Researcher: The target is an outer membrane lipoprotein from Nitratireductor.

Target sequence: MPDGGGQRAARQTGVEGQWMGTDGVAVSTLQGGRFSSRAVETGEVLTEGSYSHRGAQTIDLSFYSLKSQRQTSATCLLASSDRMNCTLANGTNFVLTRTSGVS

Starting binder sequence: SNADEALEIAGYFARFQALYGDLDDAKRASPEDRREIIRILKRILRRLEAALGGPNRAMAERLIREVREDLRELEQ

A model of the two together, with the target as the first chain:
């Protein structure tokens, strides 16, 4: 966490930071290769996992859901600085939008 | 916008399941977790229903059926 080279890590990877589904169910945090998600309403940790880059704008997610007790994977494309279009291993899609907390 | 909305709509249910599990997981959840799951599914249902007047109506209708079916099973 000390190597927060903020000007580089956050902008060059494009994926680091906090992300939320458009329905507001969970906030996902991507930082330093780690992936986790917490429920917005309860603060409960929902997933633990990691991500790795497949390309400059593409990551592979691998995470364990504490609720379902299943391992899941997804590939996400950084479609813009604030949007990732993701596909679960079963072929279904979802969207993550960056939540900078700027309110 | 229409394509972005389609991805968002498709994702409401799929992302929920990746985080909270499928119907079988919800059925075995504690009463407290089940209430949370039902509340989230109802929020998802409302968002899908709002899309019925737009270009993604067919997808919304299909997903509404799935979400309503899950709610019916969870609420008895």
């Amino acid at each position: 966490m000390p190597d927060g080279g903020g000007q580089r890590a956050a902008r060059q990877t494009g994926v680091e930071g906090q992300w939320m589904g458009t329905d507001g169910v969970a906030v996902s945090t991507l930082q330093g290769g780690r992936f986790s998600s917490r429920a917005v309403e309860t603060g409960e940790v929902l997933t633990e996992g990691s991500y790795s880059h497949r390309g400059a704008q593409t990551i592979d997610l691998s995470f364990y859901s504490l609720k379902s007790q299943r391992q899941t994977s997804a590939t996400c494309l950084l479609a813009s600085s604030d949007r990732m279009n993701c596909t679960l291993a079963n072929g279904t899609n979802f969207v993550l939008t960056r939540t900078s907390g700027v309110s | 916008s229409n394509a972005d909305e389609a991805l968002e709509i498709a994702g409401y249910f799929a992302r929920f399941q990746a985080l909270y599990g499928d119907l079988d997981d919800a059925k075995r959840a504690s009463p407290e977790d089940r209430r949370e799951i039902i509340r989230i599914l109802k929020r998802i249902l409302r968002r899908l229903e709002a899309a019925l007047g737009g270009p993604n109506r067919a997808m919304a209708e299909r997903l509404i059926r799935e979400v309503r079916e899950d709610l019916r099973e969870l609420e008895q």

Modeller: All structures and binding outcomes here are computed, not measured.

Researcher: The first step makes two binder mutations, R15Y in helix 1 and E36R in helix 3. What happens?

Modeller: The pair is predicted to be beneficial. Arg15 lies against the target's Gly21 and Phe94 and forms a salt bridge with its Asp23. Tyr15 gives up the bridge but keeps the packing, reaches target Leu96 and hydrogen bonds to target Ser28. Meanwhile, Glu36 sits near the target's like-charged Glu44, whereas Arg36 pairs with its Glu41. Either fuller hydrophobic contact or better charge matching could be responsible. Both mutations enter the template, the best design so far, on which each new step is built and judged.

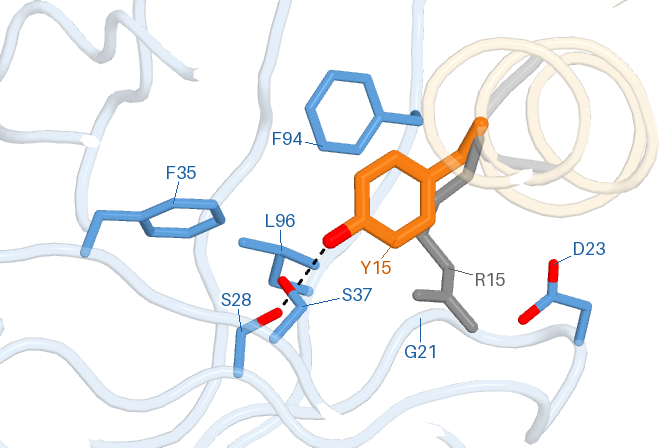
R15Y, with the old side chain gray, the new one orange and target residues blue, including Asp23, Ser28, Phe94 and Leu96. Dashes in these pictures mark polar contacts in a single prediction; the text counts only contacts that most of the models share.

Researcher: What about Y20T, in the binder's helix 1?

Modeller: It is predicted to weaken binding greatly, so the template keeps Tyr20. That ring rests on the target's Val25, Leu46 and Lys67, and threonine is probably too short to span them. The variant cannot be placed reliably on the target, so its own contacts are unknown.

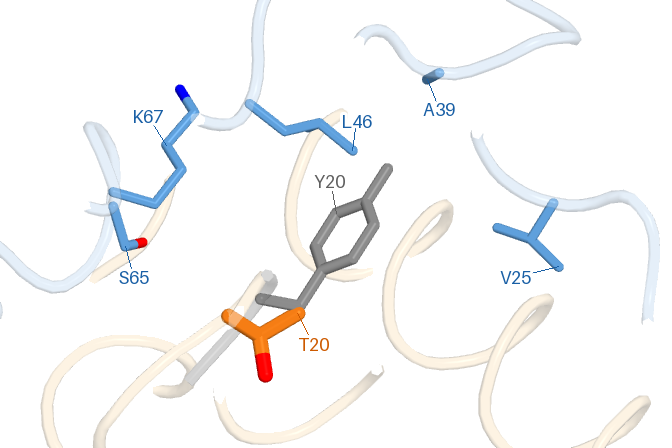
Y20T beside target Val25, Leu46 and Lys67.

Researcher: How does the binder fare with L19I in helix 1 and D22Q in the following loop?

Modeller: The calculation strongly disfavors the pair, and neither is kept. Ile19 preserves leucine's backbone hydrogen bond to target Ser65 and adds contact with target Leu46. However, the salt bridge from Asp22 to target Arg70 disappears, as neutral Gln22 only grazes that arginine. The lost charge may be the cost, or the poorer fit of beta-branched isoleucine in a helix.

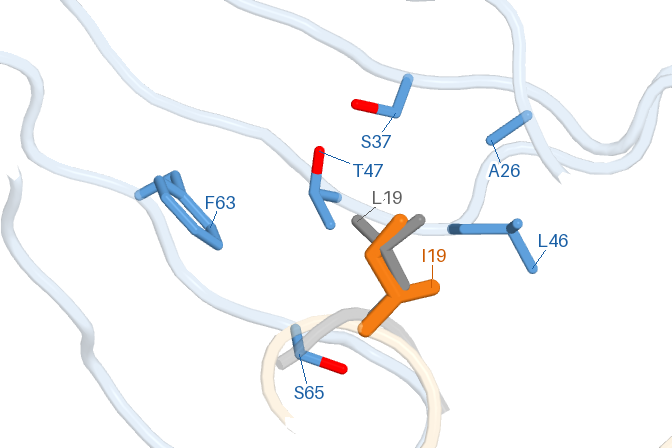
L19I among target Leu46, Phe63 and Ser65.

Researcher: And D25N in helix 2, together with R43K in helix 3?

Modeller: This variant is expected to be a much weaker binder, and the template stands. Asn25 still touches target Ser68 but lacks aspartate's salt bridge to target Arg70. Arg43 donates a hydrogen bond to the backbone of target Asp23, which the shorter Lys43 scarcely reaches. Each conservative mutation thus removes a polar interaction, and their effects cannot be separated.

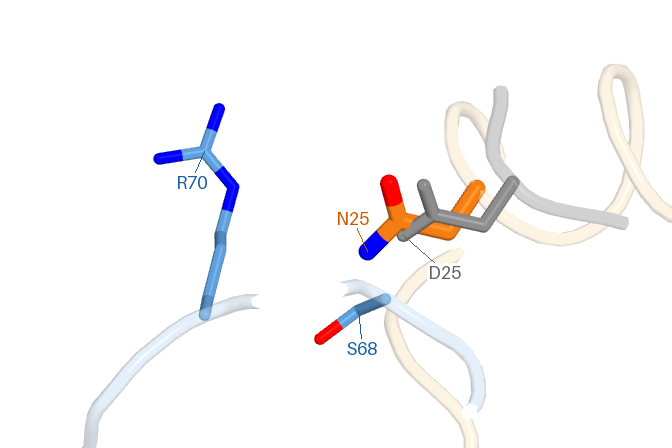
D25N with target Ser68 and Arg70.

Researcher: What does Y12L do in helix 1?

Modeller: It is predicted to strengthen binding. Tyr12 contacts target Thr22, while Leu12 lies against both Thr22 and Asp23 in that target loop. The binder's Glu8 also gains a backbone hydrogen bond with Thr22. Plausibly the smaller, helix-friendly leucine lets the helix settle more snugly against the loop. Leu12 joins Tyr15 and Arg36 in the template.

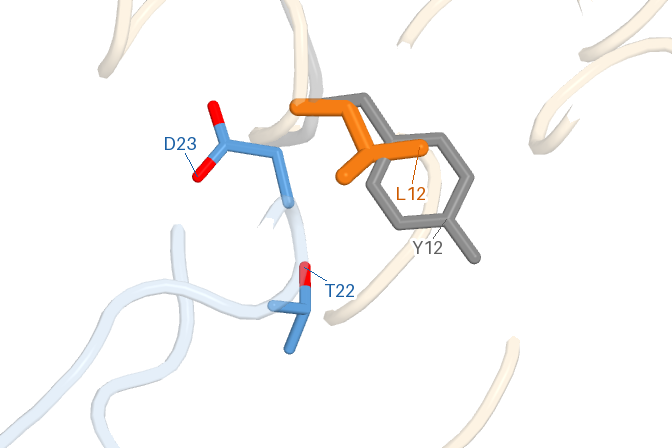
Y12L next to target Thr22 and Asp23.

Researcher: Next is G21E, in the binder's loop after helix 1. How does it compare?

Modeller: It is computed to be highly unfavorable and is dropped. The binder's Gly21 only brushes target Ser68 and Arg70, and the variant has no trustworthy bound arrangement, so contacts do not explain the result. Glycine may permit a turn that is difficult for residues with side chains.

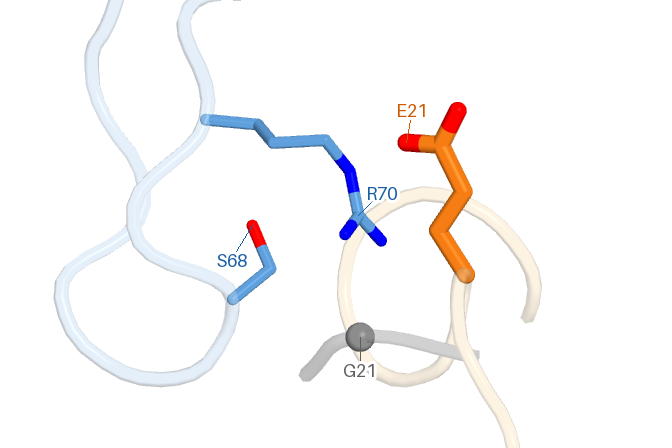
G21E laid onto the template's pose, near target Ser68 and Arg70.

Researcher: What follows from R36Y and R39W, both in helix 3?

Modeller: Together they are predicted to be strongly deleterious, so both arginines stay. In the current template, Arg36 leans on target Thr42 and Arg39 forms a salt bridge with target Glu41. Both new rings touch Glu41, but neither can balance its charge. Elsewhere, binder Arg47 loses its hydrogen bond to the backbone of target Thr22, and binder Arg28 comes near the like-charged target Arg70. This acidic target loop seems to prefer positive partners to bulky aromatics.

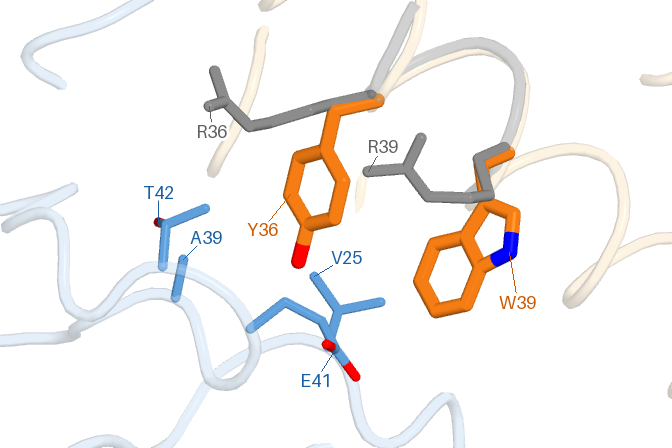
R36Y and R39W with target Val25, Ala39, Glu41 and Thr42.

Researcher: What is the prediction for G11Q, in helix 1?

Modeller: It is strongly disfavored by the calculation, and Gly11 remains. The glycine makes a backbone-to-backbone hydrogen bond with Asn93 in a target strand. Gln11 touches target Asn93 and Phe94, but that bond is gone. Binder Glu8 also loses its hold on the target: the hydrogen bond with Thr22, the salt bridge with Arg83 and the packing against Val95. The added side chain probably wedges the helix away from the strand.

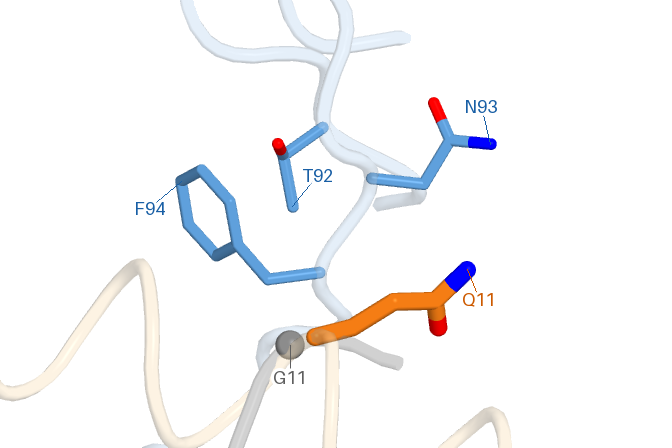
G11Q beside target Thr92, Asn93 and Phe94.

Researcher: What about Y15F, which removes a hydroxyl from helix 1?

Modeller: It is predicted to be neutral, and the template retains Tyr15. Phe15 loses the hydrogen bond to target Ser28 but covers the same target residues, Gly21, Phe94 and Leu96. This suggests that the ring's packing matters more than the hydroxyl. An interface hydrogen bond often yields little, since its partners must give up bonds to water.

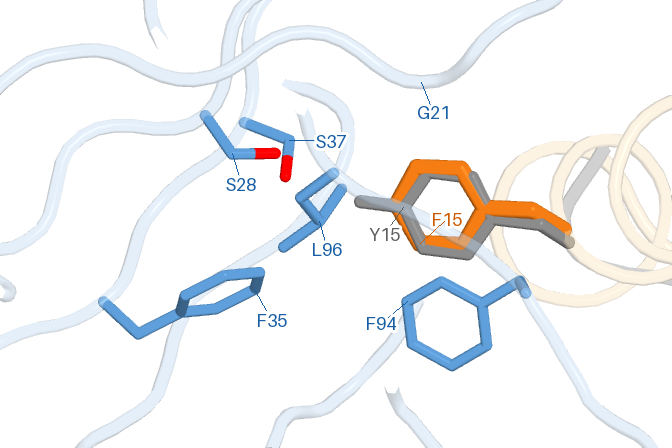
Y15F among target Gly21, Ser28, Phe94 and Leu96.

Researcher: How does Y20H fare, with a different ring in helix 1?

Modeller: It is expected to be a far weaker binder and is set aside. No dependable pose emerges. Histidine is smaller and more polar than tyrosine, so it is presumably a poor cover for the target's Val25, Leu46 and the hydrocarbon stem of Lys67.

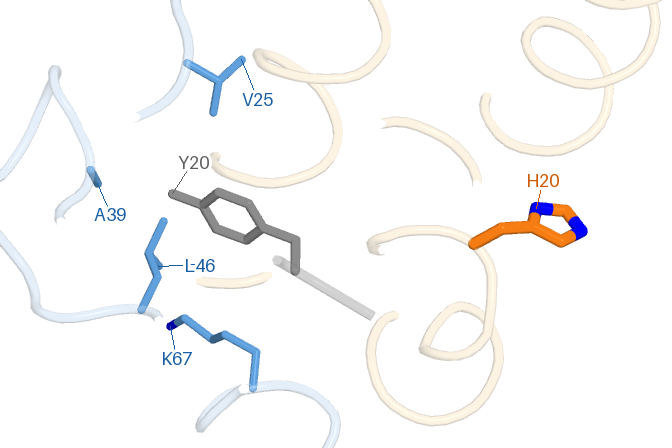
Y20H laid onto the template's pose, with target Val25, Leu46 and Lys67.

Researcher: And Y20D, at the same position?

Modeller: That is computed to be very unfavorable too, leaving Tyr20 in place. Aspartate might seem a partner for target Lys67, but the binder's placement is too uncertain to support such a pairing. Replacing the ring with a short, charged group likely sacrifices the packing against target Val25 and Leu46.

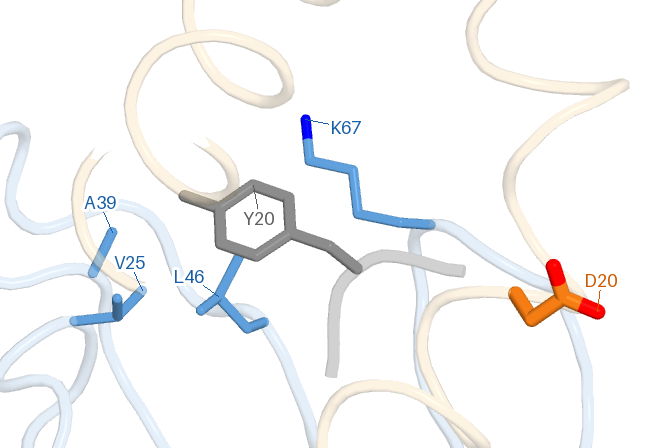
Y20D superimposed on the template's pose, near target Val25, Leu46 and Lys67.

Researcher: The next step combines L19N in helix 1 with D25E in helix 2. What is the result?

Modeller: The combination is predicted to weaken binding sharply and is not carried forward. Asn19 keeps the backbone bond to target Ser65, touches target Leu46 and hydrogen bonds to target Ser37, while binder Phe16 gains contact with target Val25. Glu25 stays against target Ser68 but loses the Arg70 salt bridge despite keeping its charge. Binder Glu8 and Arg47 also lose their hydrogen bonds with target Thr22, and Arg36 leaves target Thr42. A misplaced carboxylate or a partly buried amide could outweigh the new contacts.

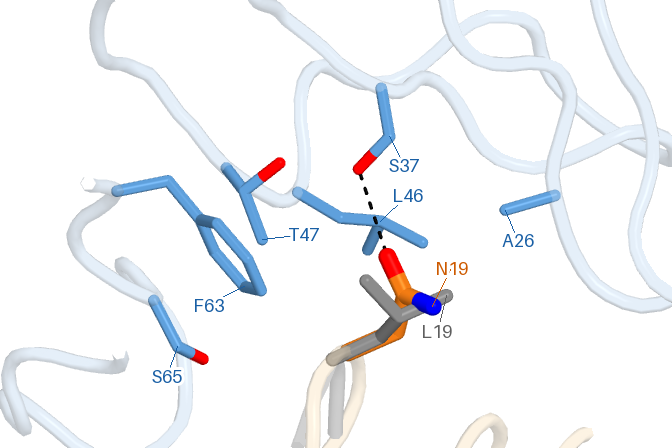
L19N with target Ser37, Leu46, Phe63 and Ser65.

Researcher: What does L19D do alone?

Modeller: It is predicted to be highly deleterious, so Leu19 stays. Asp19 retains the backbone bond to target Ser65 and adds a hydrogen bond to target Ser37 and contact with target Leu46, while binder Arg36 slips off target Thr42. These contacts hardly explain so large a penalty. A likely cause is the cost of stripping water from a charge near the target's hydrophobic Leu46 and Phe63.

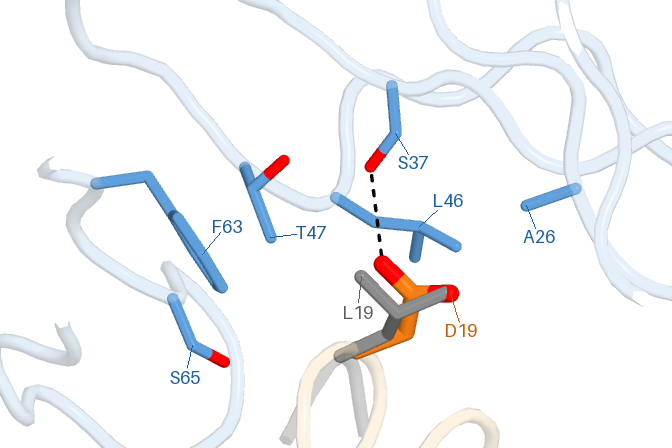
L19D among target Ser37, Leu46, Phe63 and Ser65.

Researcher: How about G21K in the binder's loop, with R47K in helix 3?

Modeller: The calculation heavily disfavors them, and the template is unchanged. Binder Gly21 has only glancing contact with target Ser68 and Arg70, and Arg47 bonds to the backbone of target Thr22. The variant's pose is too unreliable to say what either lysine does. As with G21E, the loop may need glycine, though R47K could contribute.

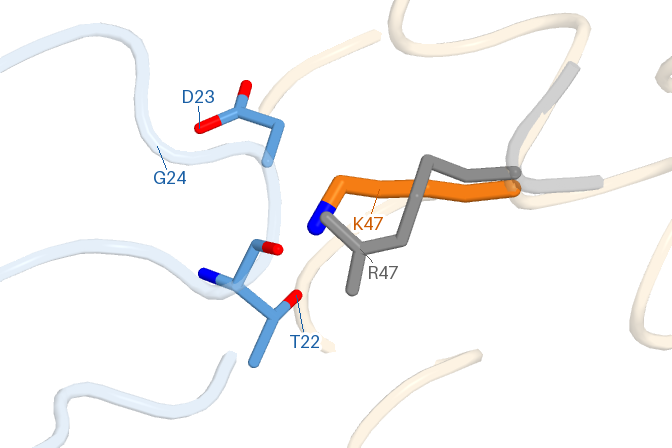
R47K laid onto the template's pose, beside target Thr22, Asp23 and Gly24.

Researcher: What happens with D25R, in helix 2?

Modeller: It is computed to be strongly unfavorable, and Asp25 is retained. Arg25 still rests on target Ser68 and adds hydrogen bonds to that residue's backbone and to target Gln69. Yet it replaces the salt bridge to target Arg70 with a close approach of positive charges. Every variant tried at position 25 loses that bridge, which suggests it is worth more than these added bonds.

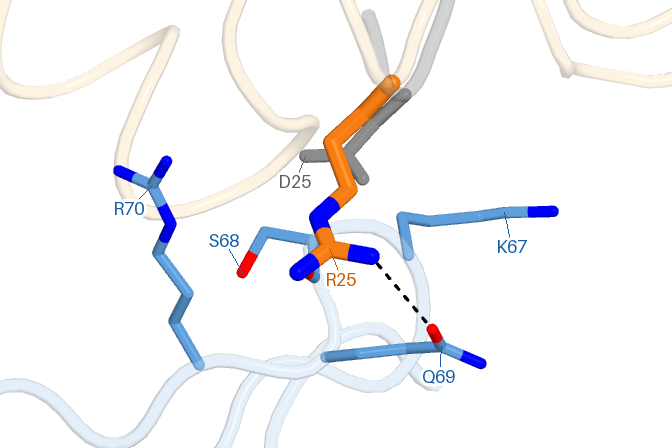
D25R with target Ser68, Gln69 and Arg70.

Researcher: And Y20F in helix 1, combined with R47L in helix 3?

Modeller: The pair is predicted to weaken binding, though less severely than the other changes to Tyr20, and is not adopted. Phe20 keeps contact with target Leu46 but loses Val25 and Lys67. Leu47 lies against target Asp23 in place of arginine's hydrogen bond to the Thr22 backbone. Binder Arg36 trades its contact with target Thr42 for a salt bridge with Glu44. Phenylalanine may preserve part of tyrosine's role, but either mutation could account for the decline.

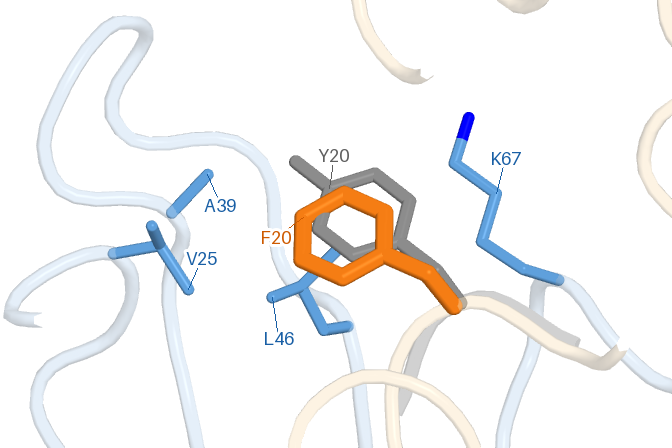
Y20F beside target Val25, Leu46 and Lys67.

Researcher: Which design is best overall?

Modeller: It is the template carrying Y12L, R15Y and E36R, which is expected to be a much stronger binder than the starting design and has a confidently predicted interface.

Final sequence: SNADEALEIAGLFAYFQALYGDLDDAKRASPEDRRRIIRILKRILRRLEAALGGPNRAMAERLIREVREDLRELEQ

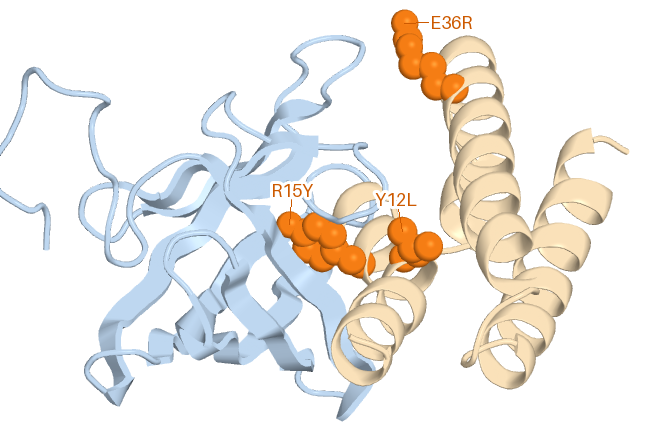
The whole final complex, with the target pale blue, the binder pale orange and the side chains from Y12L, R15Y and E36R as orange spheres.

Researcher: What does this target want from a binder?

Modeller: The predictions favor a closely fitting helix 1. That means glycine at binder position 11 against target Asn93, leucine at 12 against target Thr22 and Asp23, and tyrosine or phenylalanine at 15 over target Phe94 and Leu96. They also favor leucine at 19, tyrosine at 20 across target Val25, Leu46 and Lys67, and glycine at 21 in the binder's loop.

Around that core, the favored design matches charges. Binder Asp4 and Glu8 meet target Arg83, Asp22 and Asp25 meet target Arg70, and Asp33 meets target Lys67, although of these only Asp25 is mutated on its own. Binder arginines at 36 and 39 face the target's acidic loop around Glu41, and Arg47 reaches the backbone of target Thr22.

The predictions argue against bulk at binder positions 11 and 21, a negative charge at 19, smaller polar residues at 20, a positive charge at 25 and paired aromatics at 36 and 39. Extra hydrogen bonds do not appear to compensate for burying a charge or breaking a well-placed salt bridge.